Student: What should I make of the alanine flanked by valines in a loop of this target, an AA1-like domain-containing protein from Mollisiaceae?

Target: MRFSTISAIALPILSSFALADDTVTVSDLTVRNINSTIYSVSFSVANTTCSASQPTAVVVCGDSPYRFYIEENSLDSYNLTIYEQTGVAVGLYKEQEVSTICRAGPTGATDYVCQSFSNSTFTLTFDGQ

Starting minibinder: MEEMLEYLRKAKKELEEYKSKGKKLKKGSYPFEDFVKLQFSEKEIEDALKNGSEEIKELYEESKNISEELNQ

Co-folded model of the target and the binder:
Amino acid sequence: MRFSTISAIALPILSSFALADDTVTVSDLTVRNINSTIYSVSFSVANTTCSASQPTAVVVCGDSPYRFYIEENSLDSYNLTIYEQTGVAVGLYKEQEVSTICRAGPTGATDYVCQSFSNSTFTLTFDGQ
Amino acid sequence: MEEMLEYLRKAKKELEEYKSKGKKLKKGSYPFEDFVKLQFSEKEIEDALKNGSEEIKELYEESKNISEELNQ
Repeated sequence: MRFSTISAIALPILSSFALADDTVTVSDLTVRNINSTIYSVSFSVANTTCSASQPTAVVVCGDSPYRFYIEENSLDSYNLTIYEQTGVAVGLYKEQEVSTICRAGPTGATDYVCQSFSNSTFTLTFDGQ
Repeated sequence: MEEMLEYLRKAKKELEEYKSKGKKLKKGSYPFEDFVKLQFSEKEIEDALKNGSEEIKELYEESKNISEELNQ
């Protein structure tokens, strides 16, 4: 009998093996928009938390290889660019338009908390588009 | 300016290593200019390319050219 129960194939998943594909999961995008200005932003990419106050440039996500840039299209639509830097001059990116639903924020009339739509999770493929 | 020079030396070294090993950049790679913009402000970049040392200018151009070559 030839058996394929080589279960020891469950090799430890090493951090040096990033996900083999150039695809990550993004979740929980939340933007606080005050006076038509991004006051704060947070989201998760591949289990890494990315956040910033008043982001006007590219933000590094902690000690991870991820960076992001965010720009408002309208109150309920944001262009989120995510970078995965794997070397000094080697890395991938994707720009993704994300639709949000906004509700009143805590400080009054021009304060909004905008969150990505249903299930709050989407897949992003680093294809340079 | 010292940070830019150190960055550019490392960048060129990495890109030359790729080239020497016959490696290519993956689809979805961002161009060299964007790597520099991730590290430095537009003003810092403009100043370095206008007023920087010849080494800075050469490293920038060489790195850009190698990156474009590997991205094909």

Tutor: That is the target's Ala89, between Val88 and Val90. The binder's first two helices surround this nonpolar loop, while their connecting loop pairs with the target strand from Gly91 to Tyr93. All structures and outcomes here come from prediction, so real binding may differ.

Student: The binder's Lys26 forms a salt bridge with target Asp22 and touches Leu92, while its Phe35 rests on Ala89, Val90 and Gly91. Does binding survive K26H/F35M intact?

Tutor: Yes, predicted binding is about the same. His26 hydrogen-bonds to Asp22 and touches Leu92 and Phe126, and Met35 still covers Ala89 and Val90, so the replacements seem to do similar jobs. The parent sequence stays.

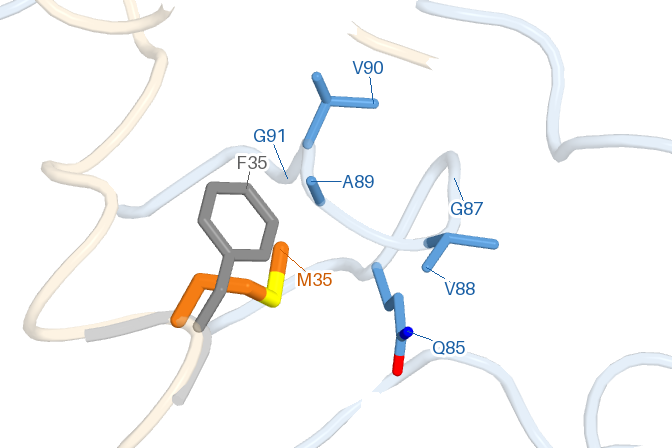
F35M near target Ala89 to Gly91, with the old binder laid onto the new pose, the old side chain gray, the new orange and the target blue. Throughout, dashed lines are the polar contacts of just the one model drawn; only those that persist from model to model count as bonds in the text.

Student: Binder Glu14 hydrogen-bonds to the backbone of target Val88 and Ala89, and binder Phe32 touches Ala89. Would dropping E14R/F32V from the panel mean missing a better binder?

Tutor: No, predicted binding declines sharply, and no reliable pose emerges. Arginine cannot accept hydrogen bonds as glutamate does, and valine has less reach than phenylalanine. Either could matter.

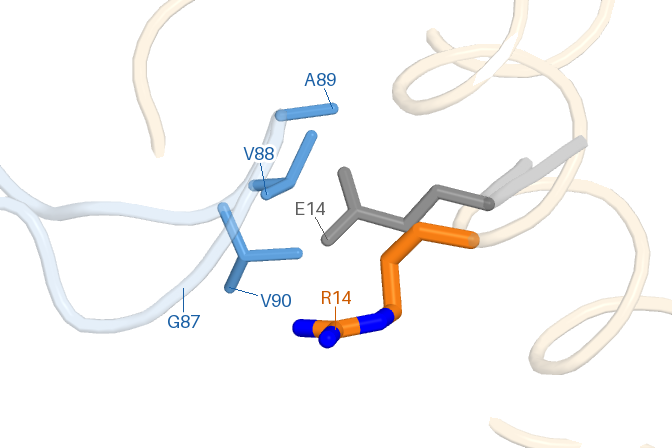
E14R beside target Gly87 to Val90.

Student: Does E14K alone, replacing that same backbone-binding glutamate, compromise recognition?

Tutor: Yes, predicted recognition suffers, and the pose is again uncertain. The target loop probably presents backbone NH groups that need an acceptor, which lysine lacks.

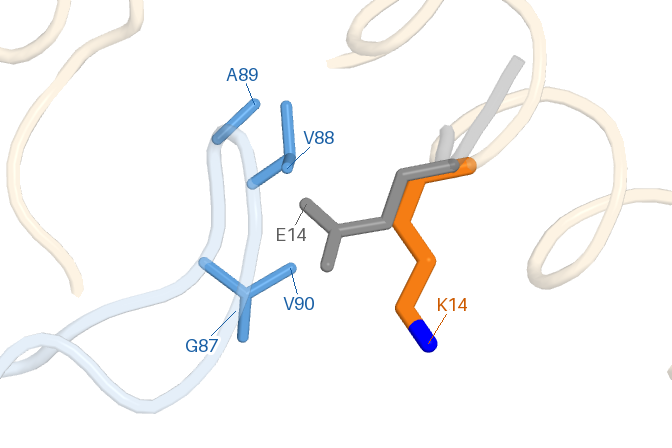
E14K beside target Gly87 to Val90.

Student: Gly28, in the binder's loop, makes a backbone hydrogen bond with target Tyr93. Does G28S sacrifice binding strength?

Tutor: No, computed strength is preserved. Ser28 keeps that bond, touches target Phe126 and hydrogen-bonds to its backbone. Those additions bring no clear gain, so the parent sequence keeps glycine.

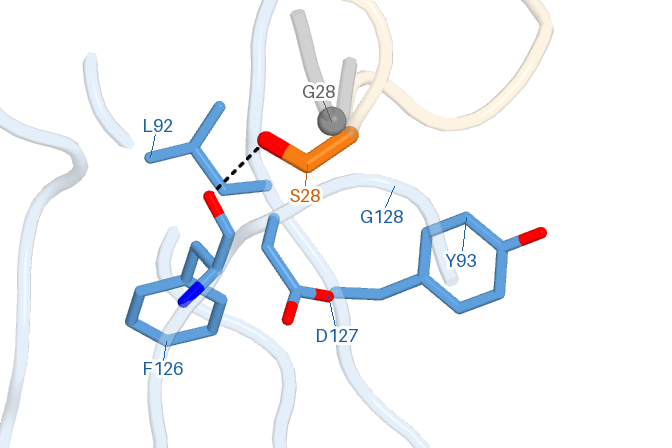
G28S near target Tyr93 and Phe126.

Student: Quick question: does G28Q, at the same Tyr93 contact, make the binder bind better?

Tutor: No, it is predicted to bind worse, with no dependable pose. Glutamine may be too long for a space that admits serine.

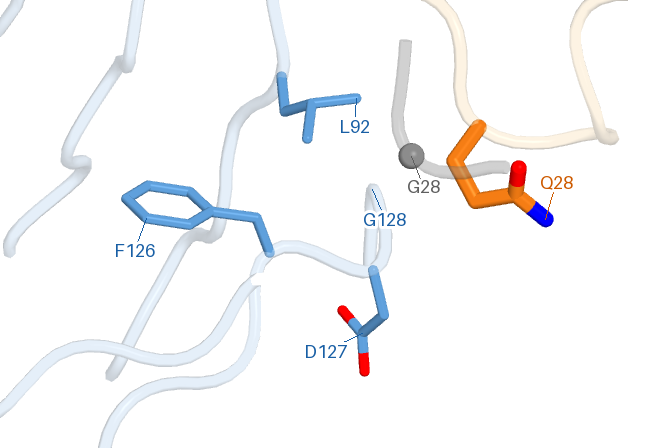
G28Q near target Leu92 and Phe126, with the variant laid onto the earlier design's pose.

Student: Ala48, in the binder's third helix, has no lasting target contact. Does binding survive A48G?

Tutor: Yes, and the prediction improves, making this the parent sequence. Gly48 also stays off the target, although binder Tyr30 gains a hydrogen bond to target Gln85. The contacts don't explain how this distant mutation helps.

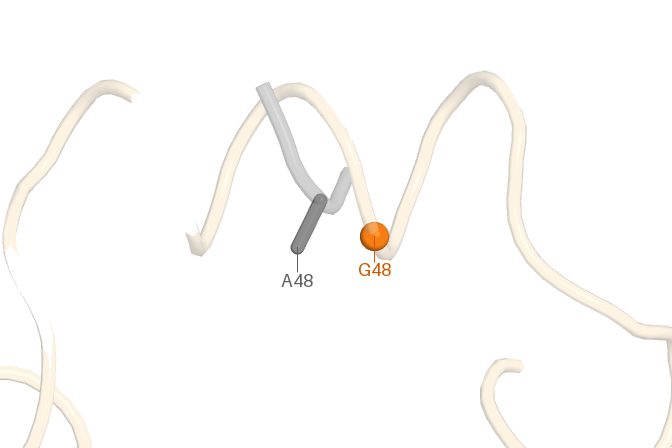
A48G, with no target residue close enough to draw.

Student: Binder Lys27 grazes target Leu92, Phe126 and Asp127, and Phe35 now touches Gln85 as well as Ala89 to Gly91. I'm tempted to drop K27R/F35Y. Would I miss a better binder?

Tutor: No, drop it; modelled binding declines. Arg27 forms a salt bridge with target Asp21 and Tyr35 bonds to the Gly91 backbone, but binder Tyr30 loses its hydrogen bonds to Gly91 and Gln85. The new contacts may come at the expense of strand pairing.

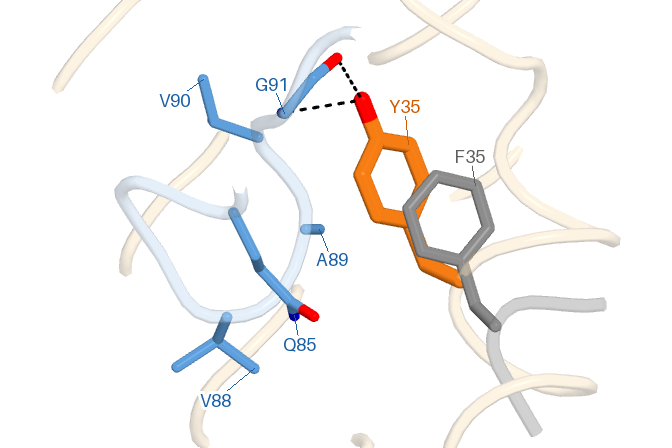
F35Y near target Ala89 to Gly91.

Student: Binder Tyr18 lies against target Val90, and Lys26 against Leu92. Does Y18V/K26W compromise recognition?

Tutor: Yes, in the prediction it does. Val18 hardly reaches Val90, Trp26 finds no stable contact, and the binder shifts, losing its backbone bonds to Gly91 and Tyr93. Lost packing from either mutation could unseat the binder's loop.

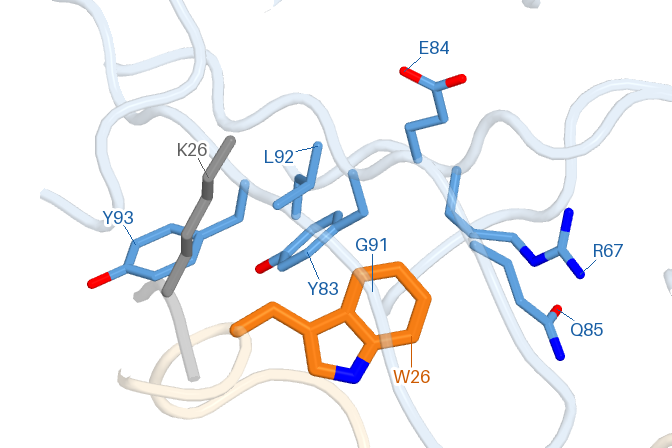
K26W near target Tyr83, Leu92 and Tyr93, with the old binder laid onto the new pose.

Student: Gly28 still pairs with target Tyr93. Does G28S sacrifice strength now that the parent sequence carries A48G?

Tutor: Yes, expected strength falls. Ser28 keeps the pairing and engages Phe126 as before, but binder Tyr30 and Phe35 lose touch with target Gln85. Serine's effect seems to depend on its background.

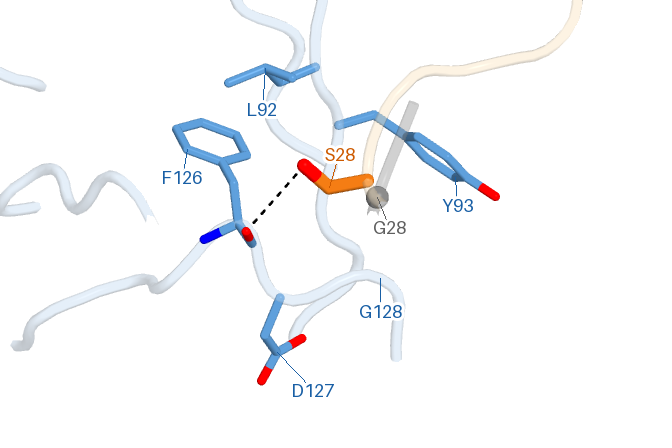
G28S beside target Tyr93 and Phe126.

Student: Leu15, on the binder's first helix, touches target Ala89. Does L15Y improve binding?

Tutor: No, predicted binding is far worse, and the binder cannot be placed with confidence. A large, rigid ring probably crowds the space around Ala89.

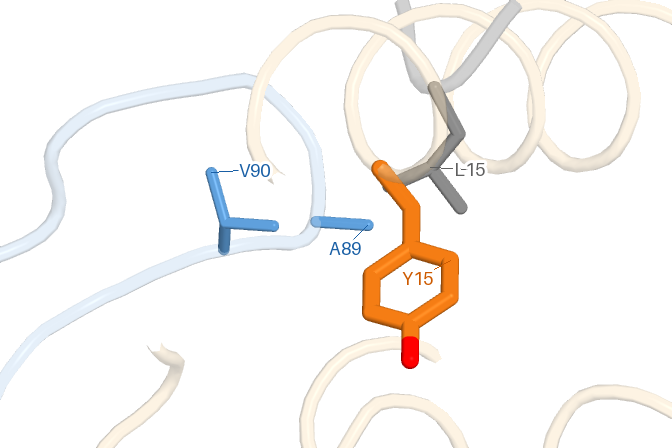
L15Y beside target Ala89 and Val90.

Student: Binder Tyr30 nestles against target Tyr83, Leu92 and Tyr93, pairs with the Gly91 backbone and hydrogen-bonds to Gln85. Does binding survive Y30F intact?

Tutor: Yes, predicted binding holds level. Phe30 keeps everything except the Gln85 bond, suggesting that the ring and backbone matter more than the hydroxyl. The parent sequence retains tyrosine.

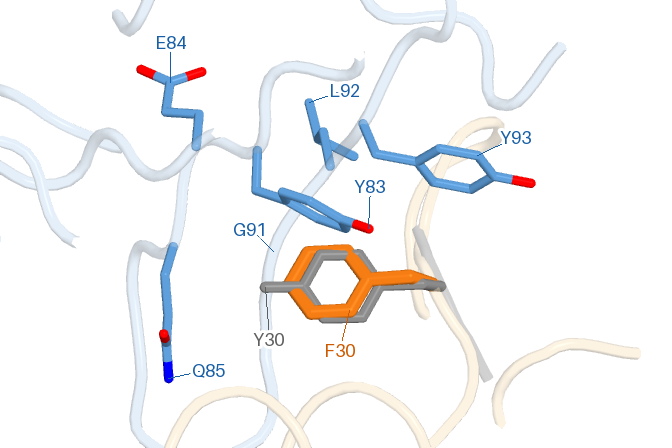
Y30F among target Tyr83, Gln85, Leu92 and Tyr93.

Student: Phe35, on the binder's second helix, covers target Gln85 and Ala89 to Gly91. Would leaving out F35H mean missing a better binder?

Tutor: Yes, keep it; predicted binding is far better, and this becomes the parent sequence. His35 packs against Ala89 and Val90 and hydrogen-bonds to the Ala89 backbone, though Tyr30 loses its Gln85 bond. A compact ring with an NH group probably suits a loop whose side chains are nonpolar but whose backbone needs partners.

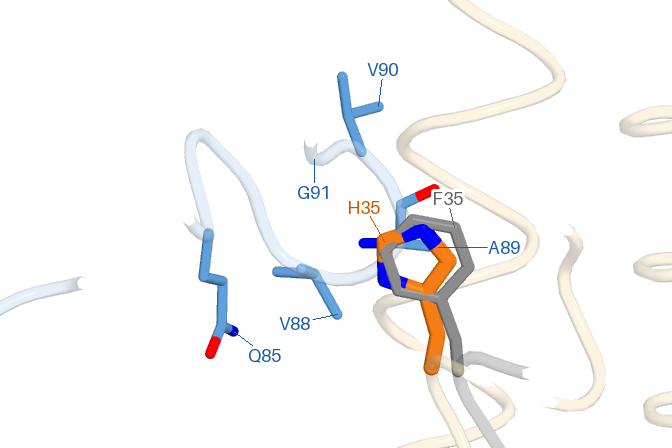
F35H near target Ala89 and Val90.

Student: Does H35L, replacing that histidine at target Ala89 and Val90, compromise recognition?

Tutor: Yes, predicted recognition drops steeply. Leu35 touches both residues but cannot make the hydrogen bond, and binder Glu14 and Tyr30 lose some packing. That supports a role for histidine's polar ring.

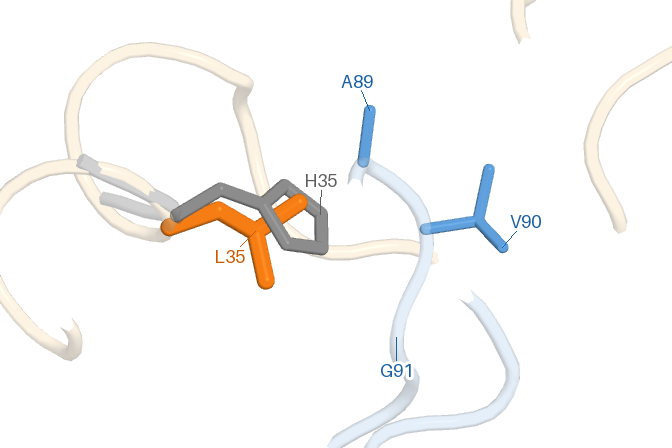
H35L beside target Ala89 to Gly91, with the old binder laid onto the new pose.

Student: Binder Gly28 pairs with target Tyr93, and Leu38 in the second helix touches Val58 and Tyr83. Does G28S/L38M sacrifice strength?

Tutor: No, computed strength improves, and both mutations enter the parent sequence. Ser28 again adds Phe126, while the longer, flexible Met38 keeps leucine's contacts and reaches target Arg67. Methionine may be the contributor, since serine alone did not help earlier, but neither is isolated in this background.

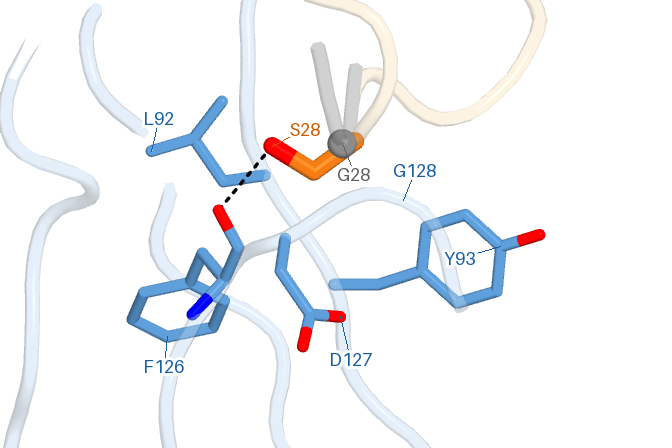
G28S near target Leu92, Tyr93 and Phe126.

Student: Back to binder Leu15 against target Ala89: does L15V make binding better?

Tutor: No, predicted binding stays about the same. Val15 has no persistent target contact, while binder His35 gains a bond to the Gly91 backbone. Leucine's contact looks dispensable, but the parent sequence keeps it.

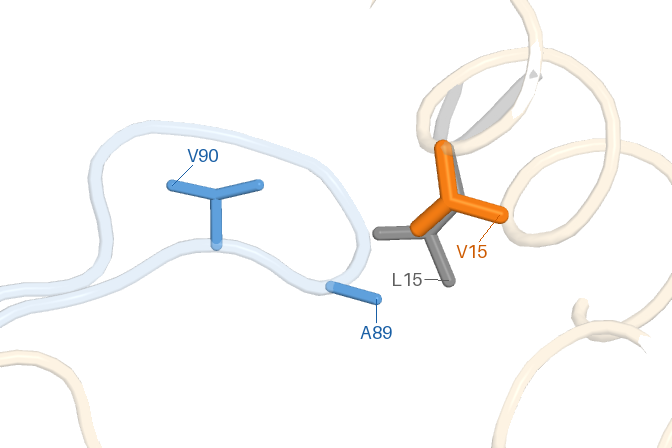
L15V near target Ala89 and Val90.

Student: Binder Ala11 just brushes target Val88 and Ala89, and Tyr18 rests on Val90. Does binding survive A11V/Y18N intact?

Tutor: No, it weakens in the model. Val11 packs against Ala89, but Asn18 scarcely meets Val90. Binder Tyr7 loses its bond to the Val88 backbone, and Lys10 and Leu15 lose their packing. Extra bulk at 11 or lost bulk at 18 could displace the helix.

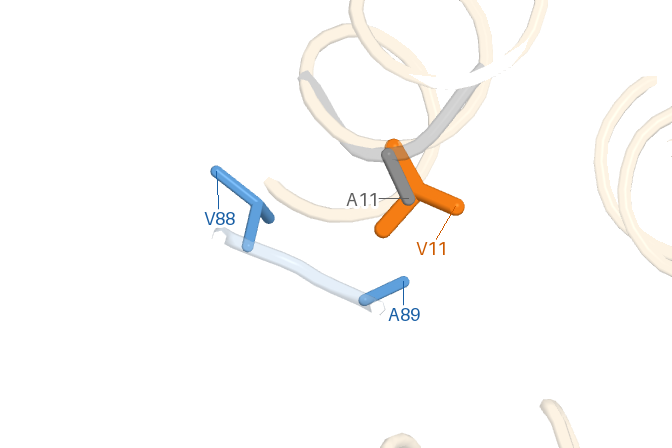
A11V beside target Val88 and Ala89.

Student: A11L/E14S changes that lightly touching alanine and the glutamate that holds the target's loop backbone. Would I miss a better binder by dropping it?

Tutor: No, expected binding falls heavily, with no trustworthy pose. Serine is probably too short to replace glutamate's bonds, and leucine may crowd the loop. Their effects can't be separated.

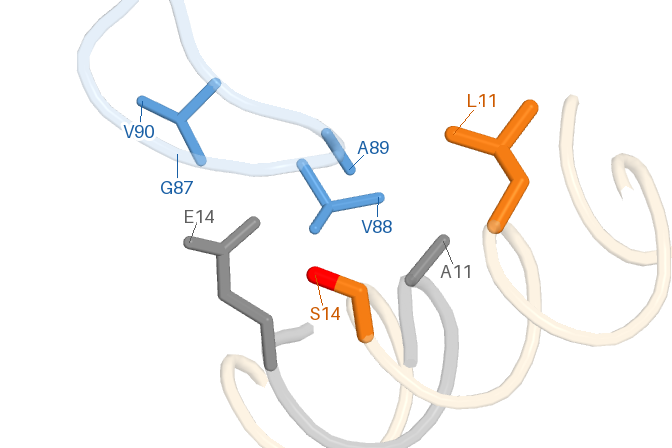
E14S and A11L near target Gly87 to Val90.

Student: Binder Leu15 touches target Ala89, and Ser29 skims Gly91 to Tyr93. Does L15V/S29D compromise recognition?

Tutor: Yes, severely, by prediction. Val15 only grazes Ala89, Asp29 bonds to the Gly91 backbone, and binder Lys10 leaves Val88. Because L15V alone was neutral, aspartate is the likely cause, perhaps through placing a charge against the paired strand.

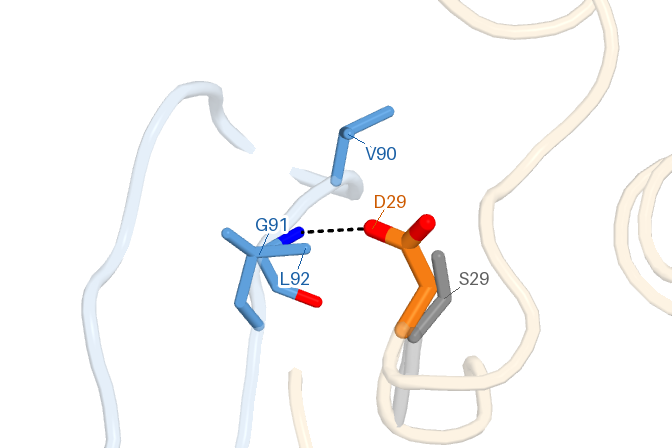
S29D beside target Val90, Gly91 and Leu92.

Student: With binder Leu15 on target Ala89, and Ser28 bonded to Tyr93 and Phe126, does L15M/S28R sacrifice strength?

Tutor: Yes, a great deal of predicted strength is lost. Met15 keeps the Ala89 contact, but Arg28 makes neither hydrogen bond. Binder Lys26 leaves Leu92, while Lys27 and Ser29 find new contacts. The loop seems to rearrange around the long side chain, though methionine may contribute too.

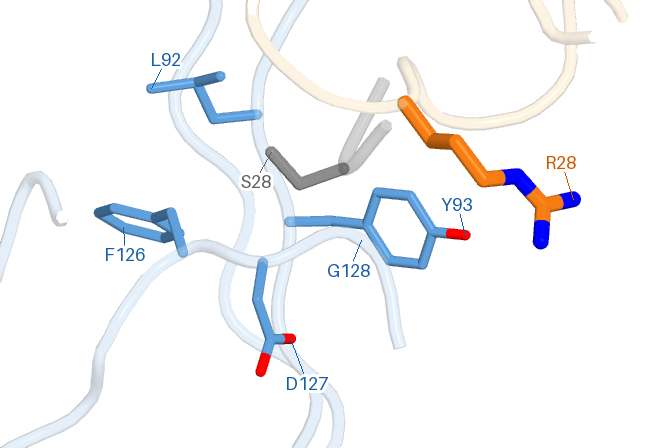
S28R near target Tyr93, Phe126 and Gly128.

Student: Which design comes out best overall?

Tutor: The one carrying G28S/F35H/L38M/A48G, which has a confidently modelled interface and is predicted to bind far better than the start.

Final sequence: MEEMLEYLRKAKKELEEYKSKGKKLKKSSYPFEDHVKMQFSEKEIEDGLKNGSEEIKELYEESKNISEELNQ

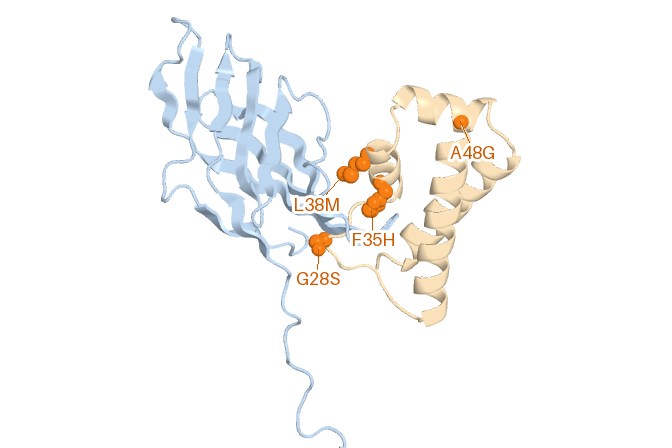
The final complex, with the target pale blue, the binder pale orange and the side chains that differ from the start as orange spheres.

Student: So what does this target want from a binder?

Tutor: The predictions favor polar partners for the backbone of its Val88 to Val90 loop, set within close packing. On the binder, that means glutamate at 14 and histidine at 35, supported by Tyr7, Tyr18 and Phe32. They also favor backbone pairing with target Gly91 and Tyr93, using a small residue at binder position 28 and an aromatic ring at 30. Methionine at 38 suits the target's Val58, Arg67 and Tyr83 patch, at least alongside Ser28. Glycine at 48 is favored for unclear reasons.

They argue against positive charge at 14, tyrosine at 15, long side chains at 28, leucine at 35 and probably aspartate at 29. Enlarging 11 or shrinking 18 also looks risky, though that evidence comes only from paired mutations.